# Editing a nanobody against a DUF4406 protein

The target was a DUF4406 domain-containing protein from Bacillota: MKKLFISQPMRGLKDEEILKAREEIRIKAEKEIGESVELIDSFIEDYPGEINKSIPVWYLGKSIQFLSQADVAYFGGDWRNARGCNIEHEIAVQYGINRLED

The starting binder was a nanobody (VHH): QVQLQESGGGLVQPGGSLRLSCAASGFTSSYLFMSWVRQAPGEGREWVSTIFFRTGRTYYADSVKGRFTIARDNVKNTLYLLMDSLKSDDTAVYYCARYENPDDDDLYWGQGTQVTVSS

Backbone model:
Amino acid sequence: MKKLFISQPMRGLKDEEILKAREEIRIKAEKEIGESVELIDSFIEDYPGEINKSIPVWYLGKSIQFLSQADVAYFGGDWRNARGCNIEHEIAVQYGINRLED
Amino acid sequence: QVQLQESGGGLVQPGGSLRLSCAASGFTSSYLFMSWVRQAPGEGREWVSTIFFRTGRTYYADSVKGRFTIARDNVKNTLYLLMDSLKSDDTAVYYCARYENPDDDDLYWGQGTQVTVSS
């Protein structure tokens, strides 16, 4: 079963809205790929303890570890206006990870 | 407009207890985690404790484990820090922080509340 990584902006969204958007993306990805996918569970509840200089970079590093498991990366929503999504997208481009894009 | 307001600081004797509160208002999104961070005079900020929204999972700095408890009331949108067995080293301004989205630097801070443990 192919593993799907989802990159989407989460700014201003409630948890249920994020989960709904992820399900919609799964459905679209399965239609485009023509097979069922397994969503990579990329919700991070680890904390680095003593504060690193940049918490956002630490979480981006964790997110990249999930991206490394992907057969396909789906860039959803208004991802082109989200810095983290753009960085993940550039990594996918430069390292040859298959992409789907809204 | 969003706001975090801390309260409950004050002067306390060593061995005493305090409960800090952080009231959140104006937020329309969920948070990833909320934290307490403290800063003593002339020092950098020191992380104290974190609680995650989704599961309520908690983390504590070694310096406060067993003495402090982070808690929340999601109905009242209020974060708490229950501090027991206070020491002079706990004297600091305590800040509440709310982290909604790590990818977009959605980090919000309160104004801080002073805790003074008399020596």

The site comprised target residues Met10 to Leu19, a loop around Phe43 to Tyr47, and helical surfaces bearing Ile55, Pro56, Tyr59, Arg83 and Gly84. The binder's CDR1 reached from target Gly12 and Asp15 to the two tyrosines, CDR2 lay mainly along the Phe43 loop, and CDR3 met target Arg11, Ile55, Pro56 and Tyr59.

Numbering is sequential along each chain, with no antibody scheme, and residues belong to the binder unless marked as the target's. All structures were computed, and each change in binding reflects how a model rated the variant's interface, not a measurement. Every step began from the baseline, the best design so far.

Step 1. Phe52His with Asp104Trp underperformed in silico. Phe52 had rested on target Glu45, Asp46 and Tyr47, while Asp104 had only grazed target Arg11 and Arg83. The variant could not be placed reliably, and neither edit could be singled out.

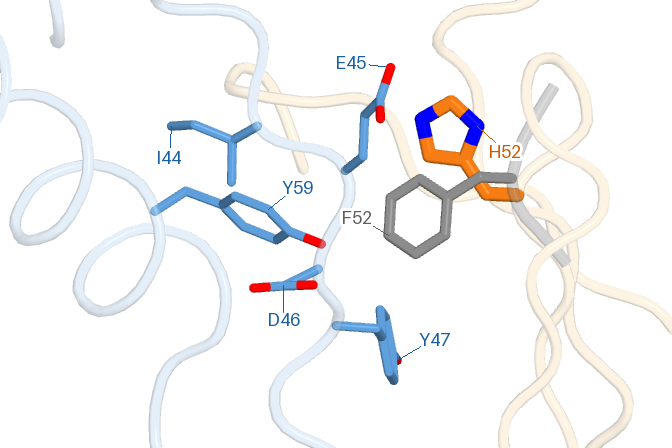
Phe52His beside target Glu45, Asp46 and Tyr47, with the old side chain gray, the new one orange and target residues blue. These views use one predicted model apiece and draw its polar contacts as dashes; only those that persist from model to model count as bonds in the text.

Step 2. Phe52Trp, Arg54Gln, Tyr59Leu and Asp106Arg were expected to reduce affinity greatly. The edits removed the charges that had paired Arg54 with target Asp15 and Asp106 with target Arg11, along with the hydroxyl linking binder Tyr59 to the target Glu45 backbone. These losses may have added up, although no dependable pose emerged to show it.

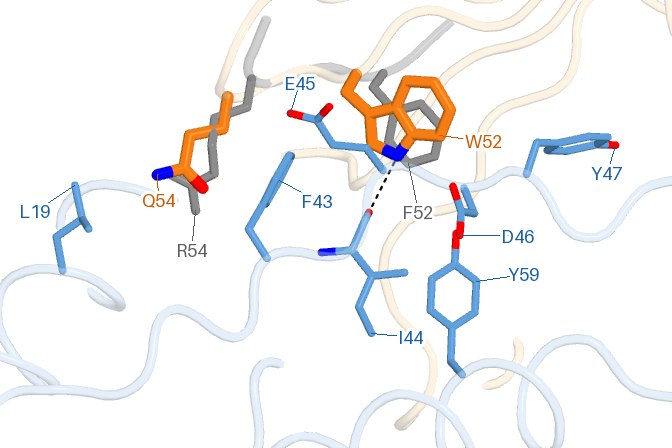
Phe52Trp and Arg54Gln with target Leu19 and Phe43 to Tyr47.

Step 3. With Phe33Val alone, computed binding went down. The phenyl ring had lain against target Tyr47 and Tyr59. The variant's placement was uncertain, but a short, branched valine probably could not span the two aromatic rings.

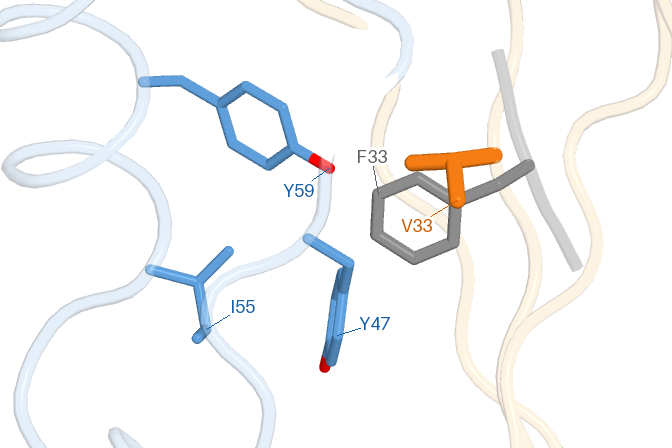
Phe33Val with target Tyr47, Ile55 and Tyr59.

Step 4. Phe52Leu and Arg54Leu were predicted to be deleterious. Leu52 kept the ring's three partners, whereas Leu54 exchanged the salt bridge to target Asp15 and contact with target Phe43 for packing against target Glu45. New hydrogen bonds, including those from Trp47 and Thr50 to target Tyr47, apparently did not compensate.

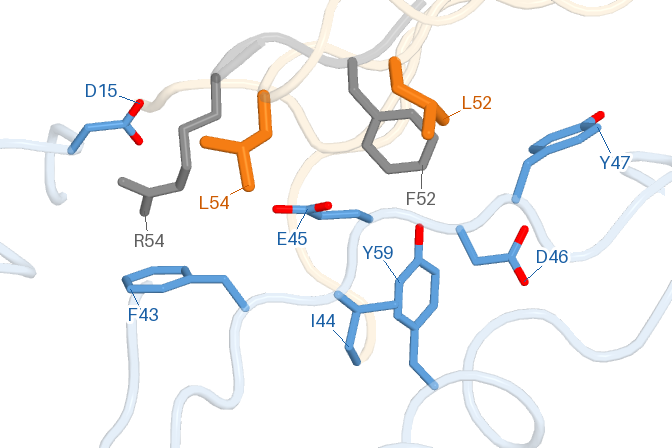
Phe52Leu and Arg54Leu with target Asp15 and Phe43 to Tyr47.

Step 5. Phe52Ile with Pro102His made the nanobody far less likely to bind, by the model. A branched side chain replaced the flat ring on the target's Glu45 loop, and histidine replaced a rigid proline that had touched target Tyr59. Either could have spoiled the fit, and the model settled on no clear arrangement.

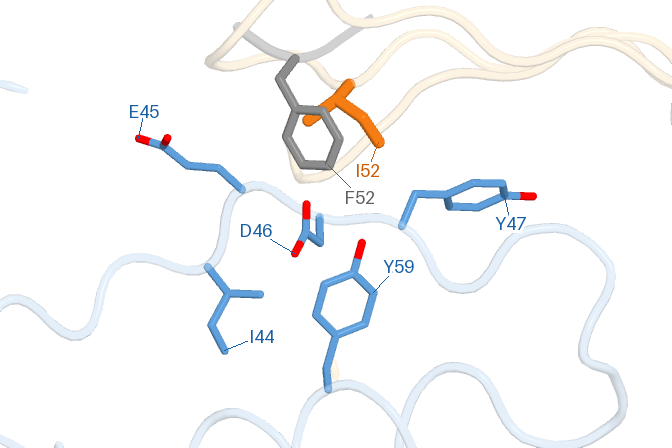
Phe52Ile with target Ile44 to Tyr47 and Tyr59.

Step 6. Ser30Asp outperformed the baseline in silico and was carried forward. Asp30 kept the contact with target Lys14 and the hydrogen bond to the target Asp15 backbone, but lost a backbone bond to target Leu13. A carboxylate plausibly suited the neighboring lysine and backbone amide. Elsewhere, Tyr99 reached target Tyr59, and the Pro102 backbone bonded to target Arg83.

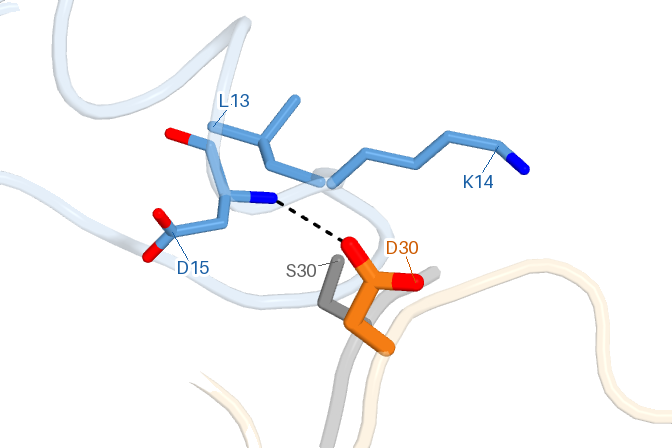
Ser30Asp with target Leu13, Lys14 and Asp15.

Step 7. Thr28Asp, Thr50Ile, Tyr99Phe and Asp103Gly sent computed binding sharply down. Thr28 had been peripheral, but Thr50 had touched target Tyr47, Tyr99 had covered target Ile55 and Tyr59, and Asp103 had hydrogen-bonded to the target Gly84 backbone. Glycine could not supply that side-chain bond, though without a trustworthy pose the cause remained open.

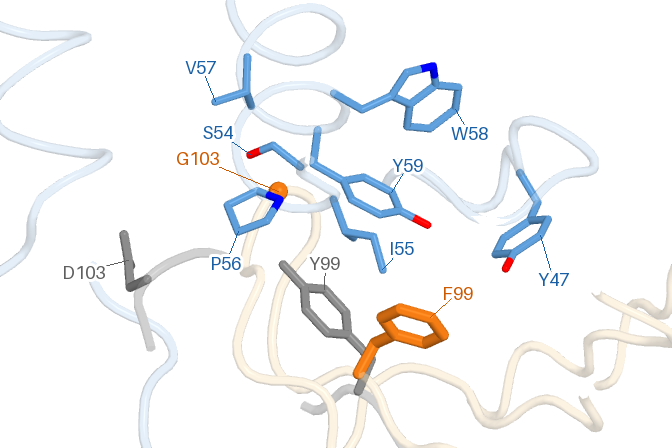
Asp103Gly and Tyr99Phe, overlaid on the earlier pose, with target Tyr47 and Ser54 to Tyr59.

Step 8. Arg54Pro was predicted to be strongly deleterious. Arginine had stretched across target Asp15 and Phe43, and the variant had no well-defined binding mode. Proline lacks both the reach and the charge, and it may also have distorted CDR2.

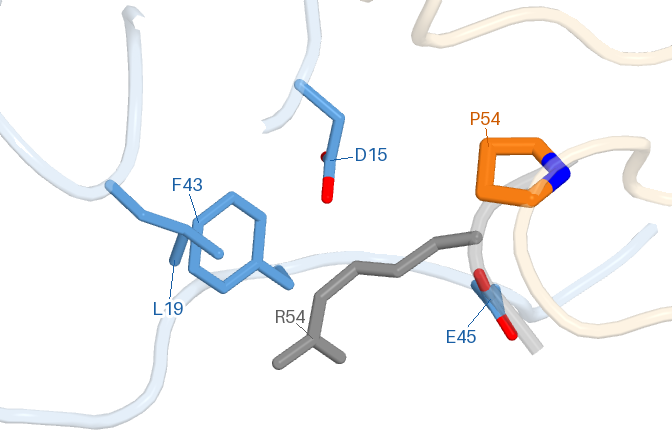
Arg54Pro, overlaid on the earlier pose, with target Asp15, Leu19, Phe43 and Glu45.

Step 9. Phe53His was predicted to be neutral and was not kept. Packing against target Asp15 became a hydrogen bond to it. Meanwhile Asp30 came close to that same negative charge and Tyr99 left target Tyr59, which may have offset any gain.

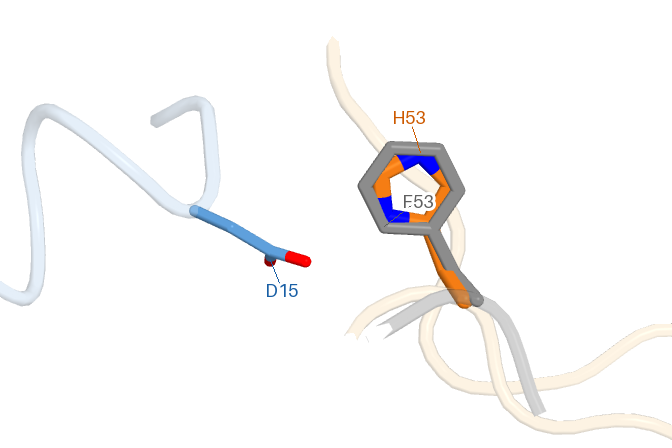
Phe53His with target Asp15.

Step 10. Tyr31Pro with Thr55Ser underperformed by a wide margin in silico. Ser55 kept one hydrogen bond to target Glu45 but lost threonine's backbone bond and packing. Asp30 approached the like charge of target Asp15, while Asp106 paired with target Arg11. Position 31 made no steady contact before or after, so any harm from proline was presumably indirect, through the shape of CDR1.

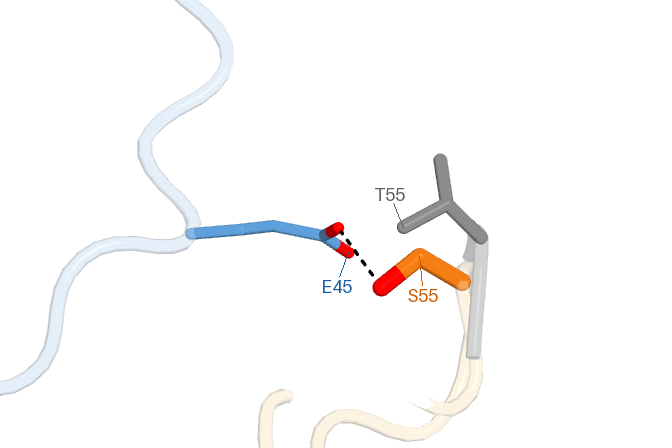
Thr55Ser with target Glu45.

Step 11. Phe52His, Arg57Lys, Asp103Gly and Asp105Asn were together expected to reduce affinity severely. Arg57 had only brushed target Glu45, but the other edits altered the ring on that loop, Asp103's link to target Gly84 and Asp105's salt bridge to target Arg83. No reliable complex was obtained, and the contributions could not be separated.

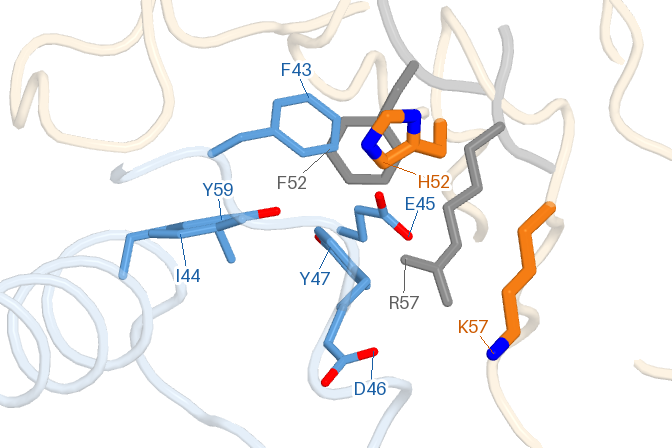
Phe52His and Arg57Lys with target Phe43 to Tyr47 and Tyr59.

Step 12. With Arg54Ile and Asp103Tyr, the model judged binding much less likely. The pair removed a positive charge beside target Asp15 and put a bulky ring where a small acid had bonded to target Gly84. Lost polar contacts or crowding could have been responsible, but the new geometry was unresolved.

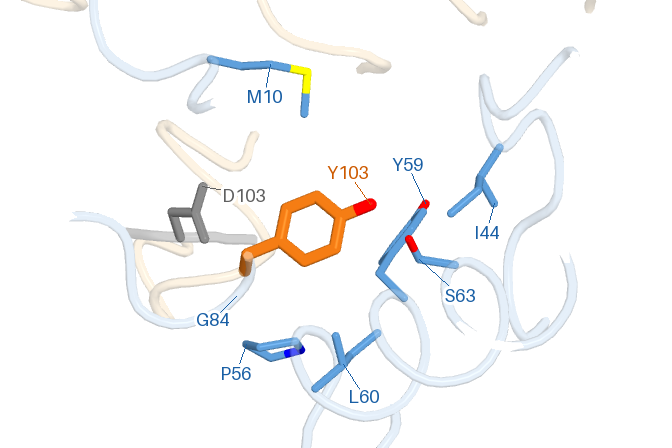
Asp103Tyr with target Met10, Ile44, Pro56, Tyr59 and Gly84.

Step 13. Phe52His, now tried alone, drove computed binding far down. Phenylalanine's packing on target Glu45, Asp46 and Tyr47 gave way to an uncertain pose. This isolated an edit from steps 1 and 11 and suggested that a smaller, more polar ring could not replace the phenyl surface.

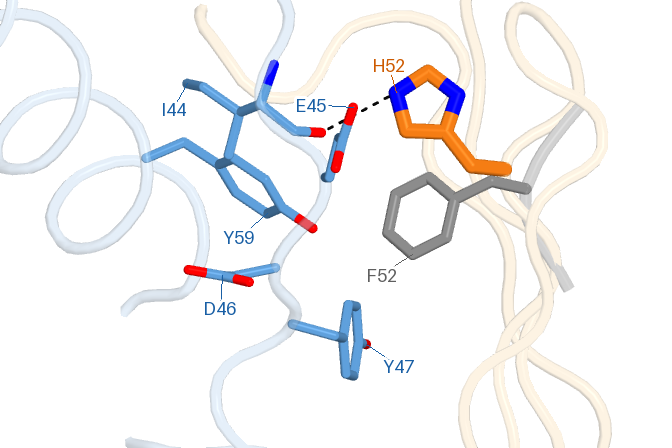
Phe52His with target Ile44 to Tyr47 and Tyr59.

Step 14. Thr55Ser, Tyr99Leu, Asn101Asp and Leu107Pro were expected to enhance affinity, and all four entered the baseline. Asn101 had merely leaned on target Arg11, whereas Asp101 added hydrogen bonds to the backbone of target Met10 and Arg11. Ser55 kept both bonds to target Glu45, while Leu99 only skimmed target Ile55 and Pro107 made no lasting contact. A carboxylate accepting bonds from backbone amides was a plausible source of the gain, though it was never tested alone. Serine's presence here also cast suspicion on Tyr31Pro in step 10.

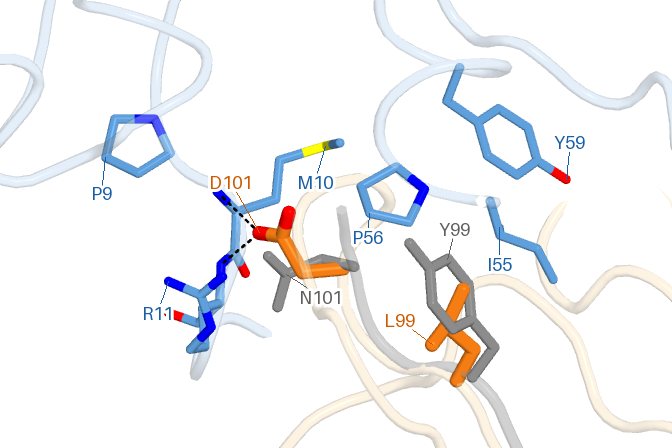
Asn101Asp and Tyr99Leu with target Met10, Arg11, Ile55 and Tyr59.

Step 15. Leu32Tyr with Tyr59Met raised computed binding, and both were retained. Tyr32 preserved leucine's packing on target Tyr59 and added a hydrogen bond to the target Ile44 backbone. Met59 gave up tyrosine's bonds to target Glu45 and Asp46 but still lay against target Asp46 and Tyr47. Asp103 also gained a salt bridge to target Arg11. The gains seemed to outweigh the losses, with neither edit isolated.

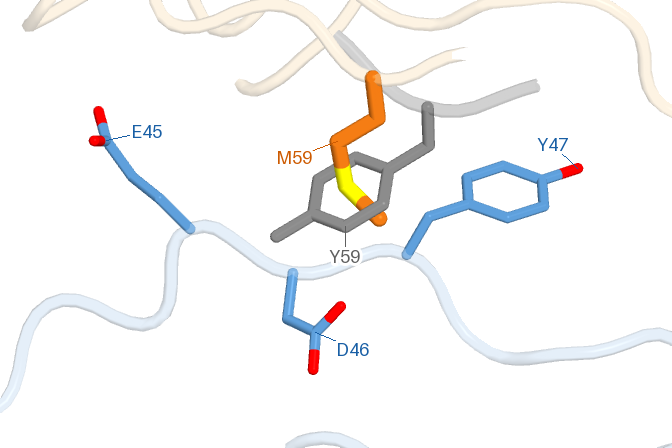
Binder edit Tyr59Met with target Glu45, Asp46 and Tyr47.

Step 16. Ser29Phe, Phe33Trp, Phe52Asn and Arg54Leu greatly underperformed in silico. They added bulk beside target Gly12 and the two target tyrosines, removed the ring at 52, and abolished Arg54's salt bridge to target Asp15. The variant could not be positioned with confidence, but its result agreed with the earlier sensitivity of positions 33, 52 and 54.

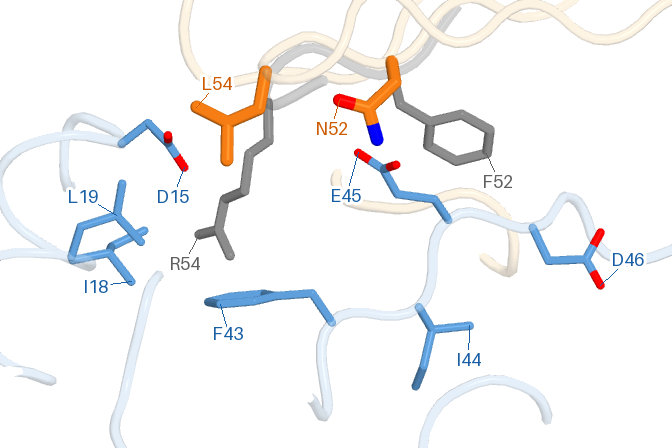
Arg54Leu and Phe52Asn, overlaid on the earlier pose, with target Asp15, Leu19 and Phe43 to Asp46.

Step 17. Pro102Val was predicted to be highly deleterious. Proline had touched target Met10 and Tyr59, and valine kept only the latter. Asp101 lost its packing on target Arg11, and Asp103 its salt bridge to that residue. Although CDR1 gained some contacts, proline's ring was probably needed to hold the neighboring acids in place.

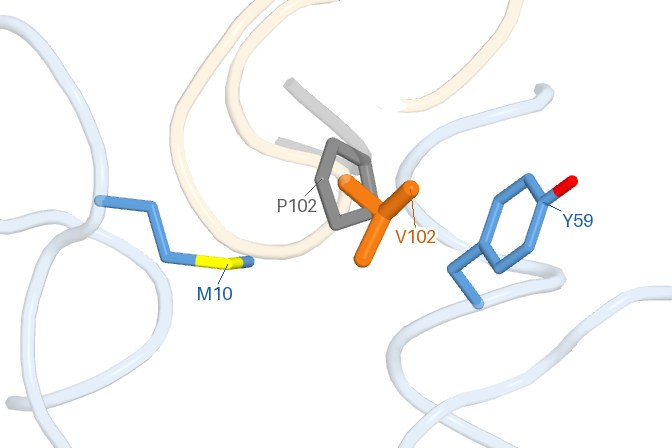
Pro102Val with target Met10 and Tyr59.

Step 18. Asp104Gly left the nanobody less likely to bind, by the model. The salt bridge to target Arg11 disappeared, and glycine scarcely reached target Arg83 and Gly84. Asp101 and Asp103 also lost polar links to target Arg11, suggesting that the missing charge or added flexibility unsettled the loop.

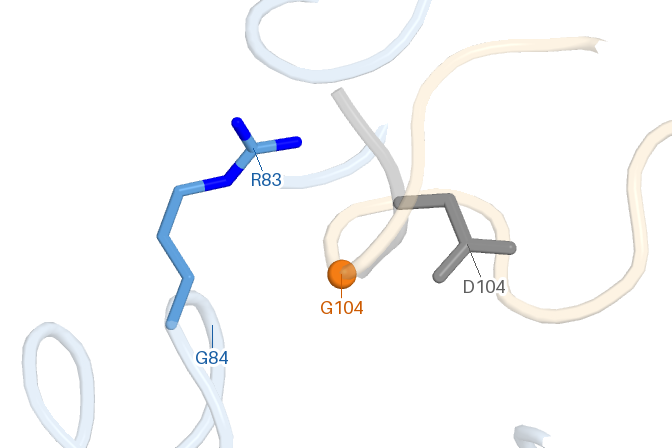
Asp104Gly, with the old binder overlaid on the new pose, beside target Arg83 and Gly84.

The best design came from step 15 and far outperformed the starting nanobody in silico, with a confidently modelled interface. It carried Ser30Asp, Leu32Tyr, Thr55Ser, Tyr59Met, Tyr99Leu, Asn101Asp and Leu107Pro.

Its sequence was: QVQLQESGGGLVQPGGSLRLSCAASGFTSDYYFMSWVRQAPGEGREWVSTIFFRSGRTMYADSVKGRFTIARDNVKNTLYLLMDSLKSDDTAVYYCARLEDPDDDDPYWGQGTQVTVSS

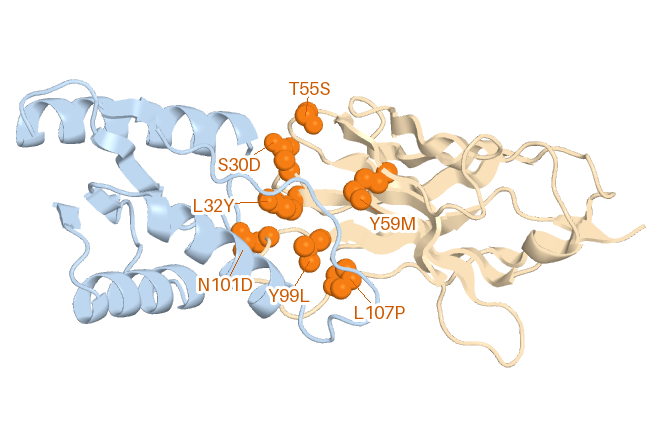
The final complex, with the target pale blue, the binder pale orange and side chains that differ from the start as orange spheres.

The predictions favored an acidic CDR3 facing target Arg11 and Arg83, with Asp101 bonding to the target backbone, Asp103 to Asp105 forming salt bridges, and Pro102 packing on target Met10 and Tyr59. They favored phenyl rings at 33, against target Tyr47 and Tyr59, and at 52, along target Glu45 and Asp46. A long, positive arginine at 54 suited target Asp15 and Phe43, and aspartate at 30 suited the stretch at target Lys14. Hydroxyl-bearing residues at 32 and 55 bonded to the target's Ile44 and Glu45, though the evidence came from combined edits.

Position 53 tolerated histidine, and binder positions 59 and 99 accepted nonaromatic hydrophobic residues alongside other changes. The predictions argued against shrinking Phe33, replacing Phe52, Arg54 or Pro102, stripping acids from the tip of CDR3 and, less certainly, placing proline at 31.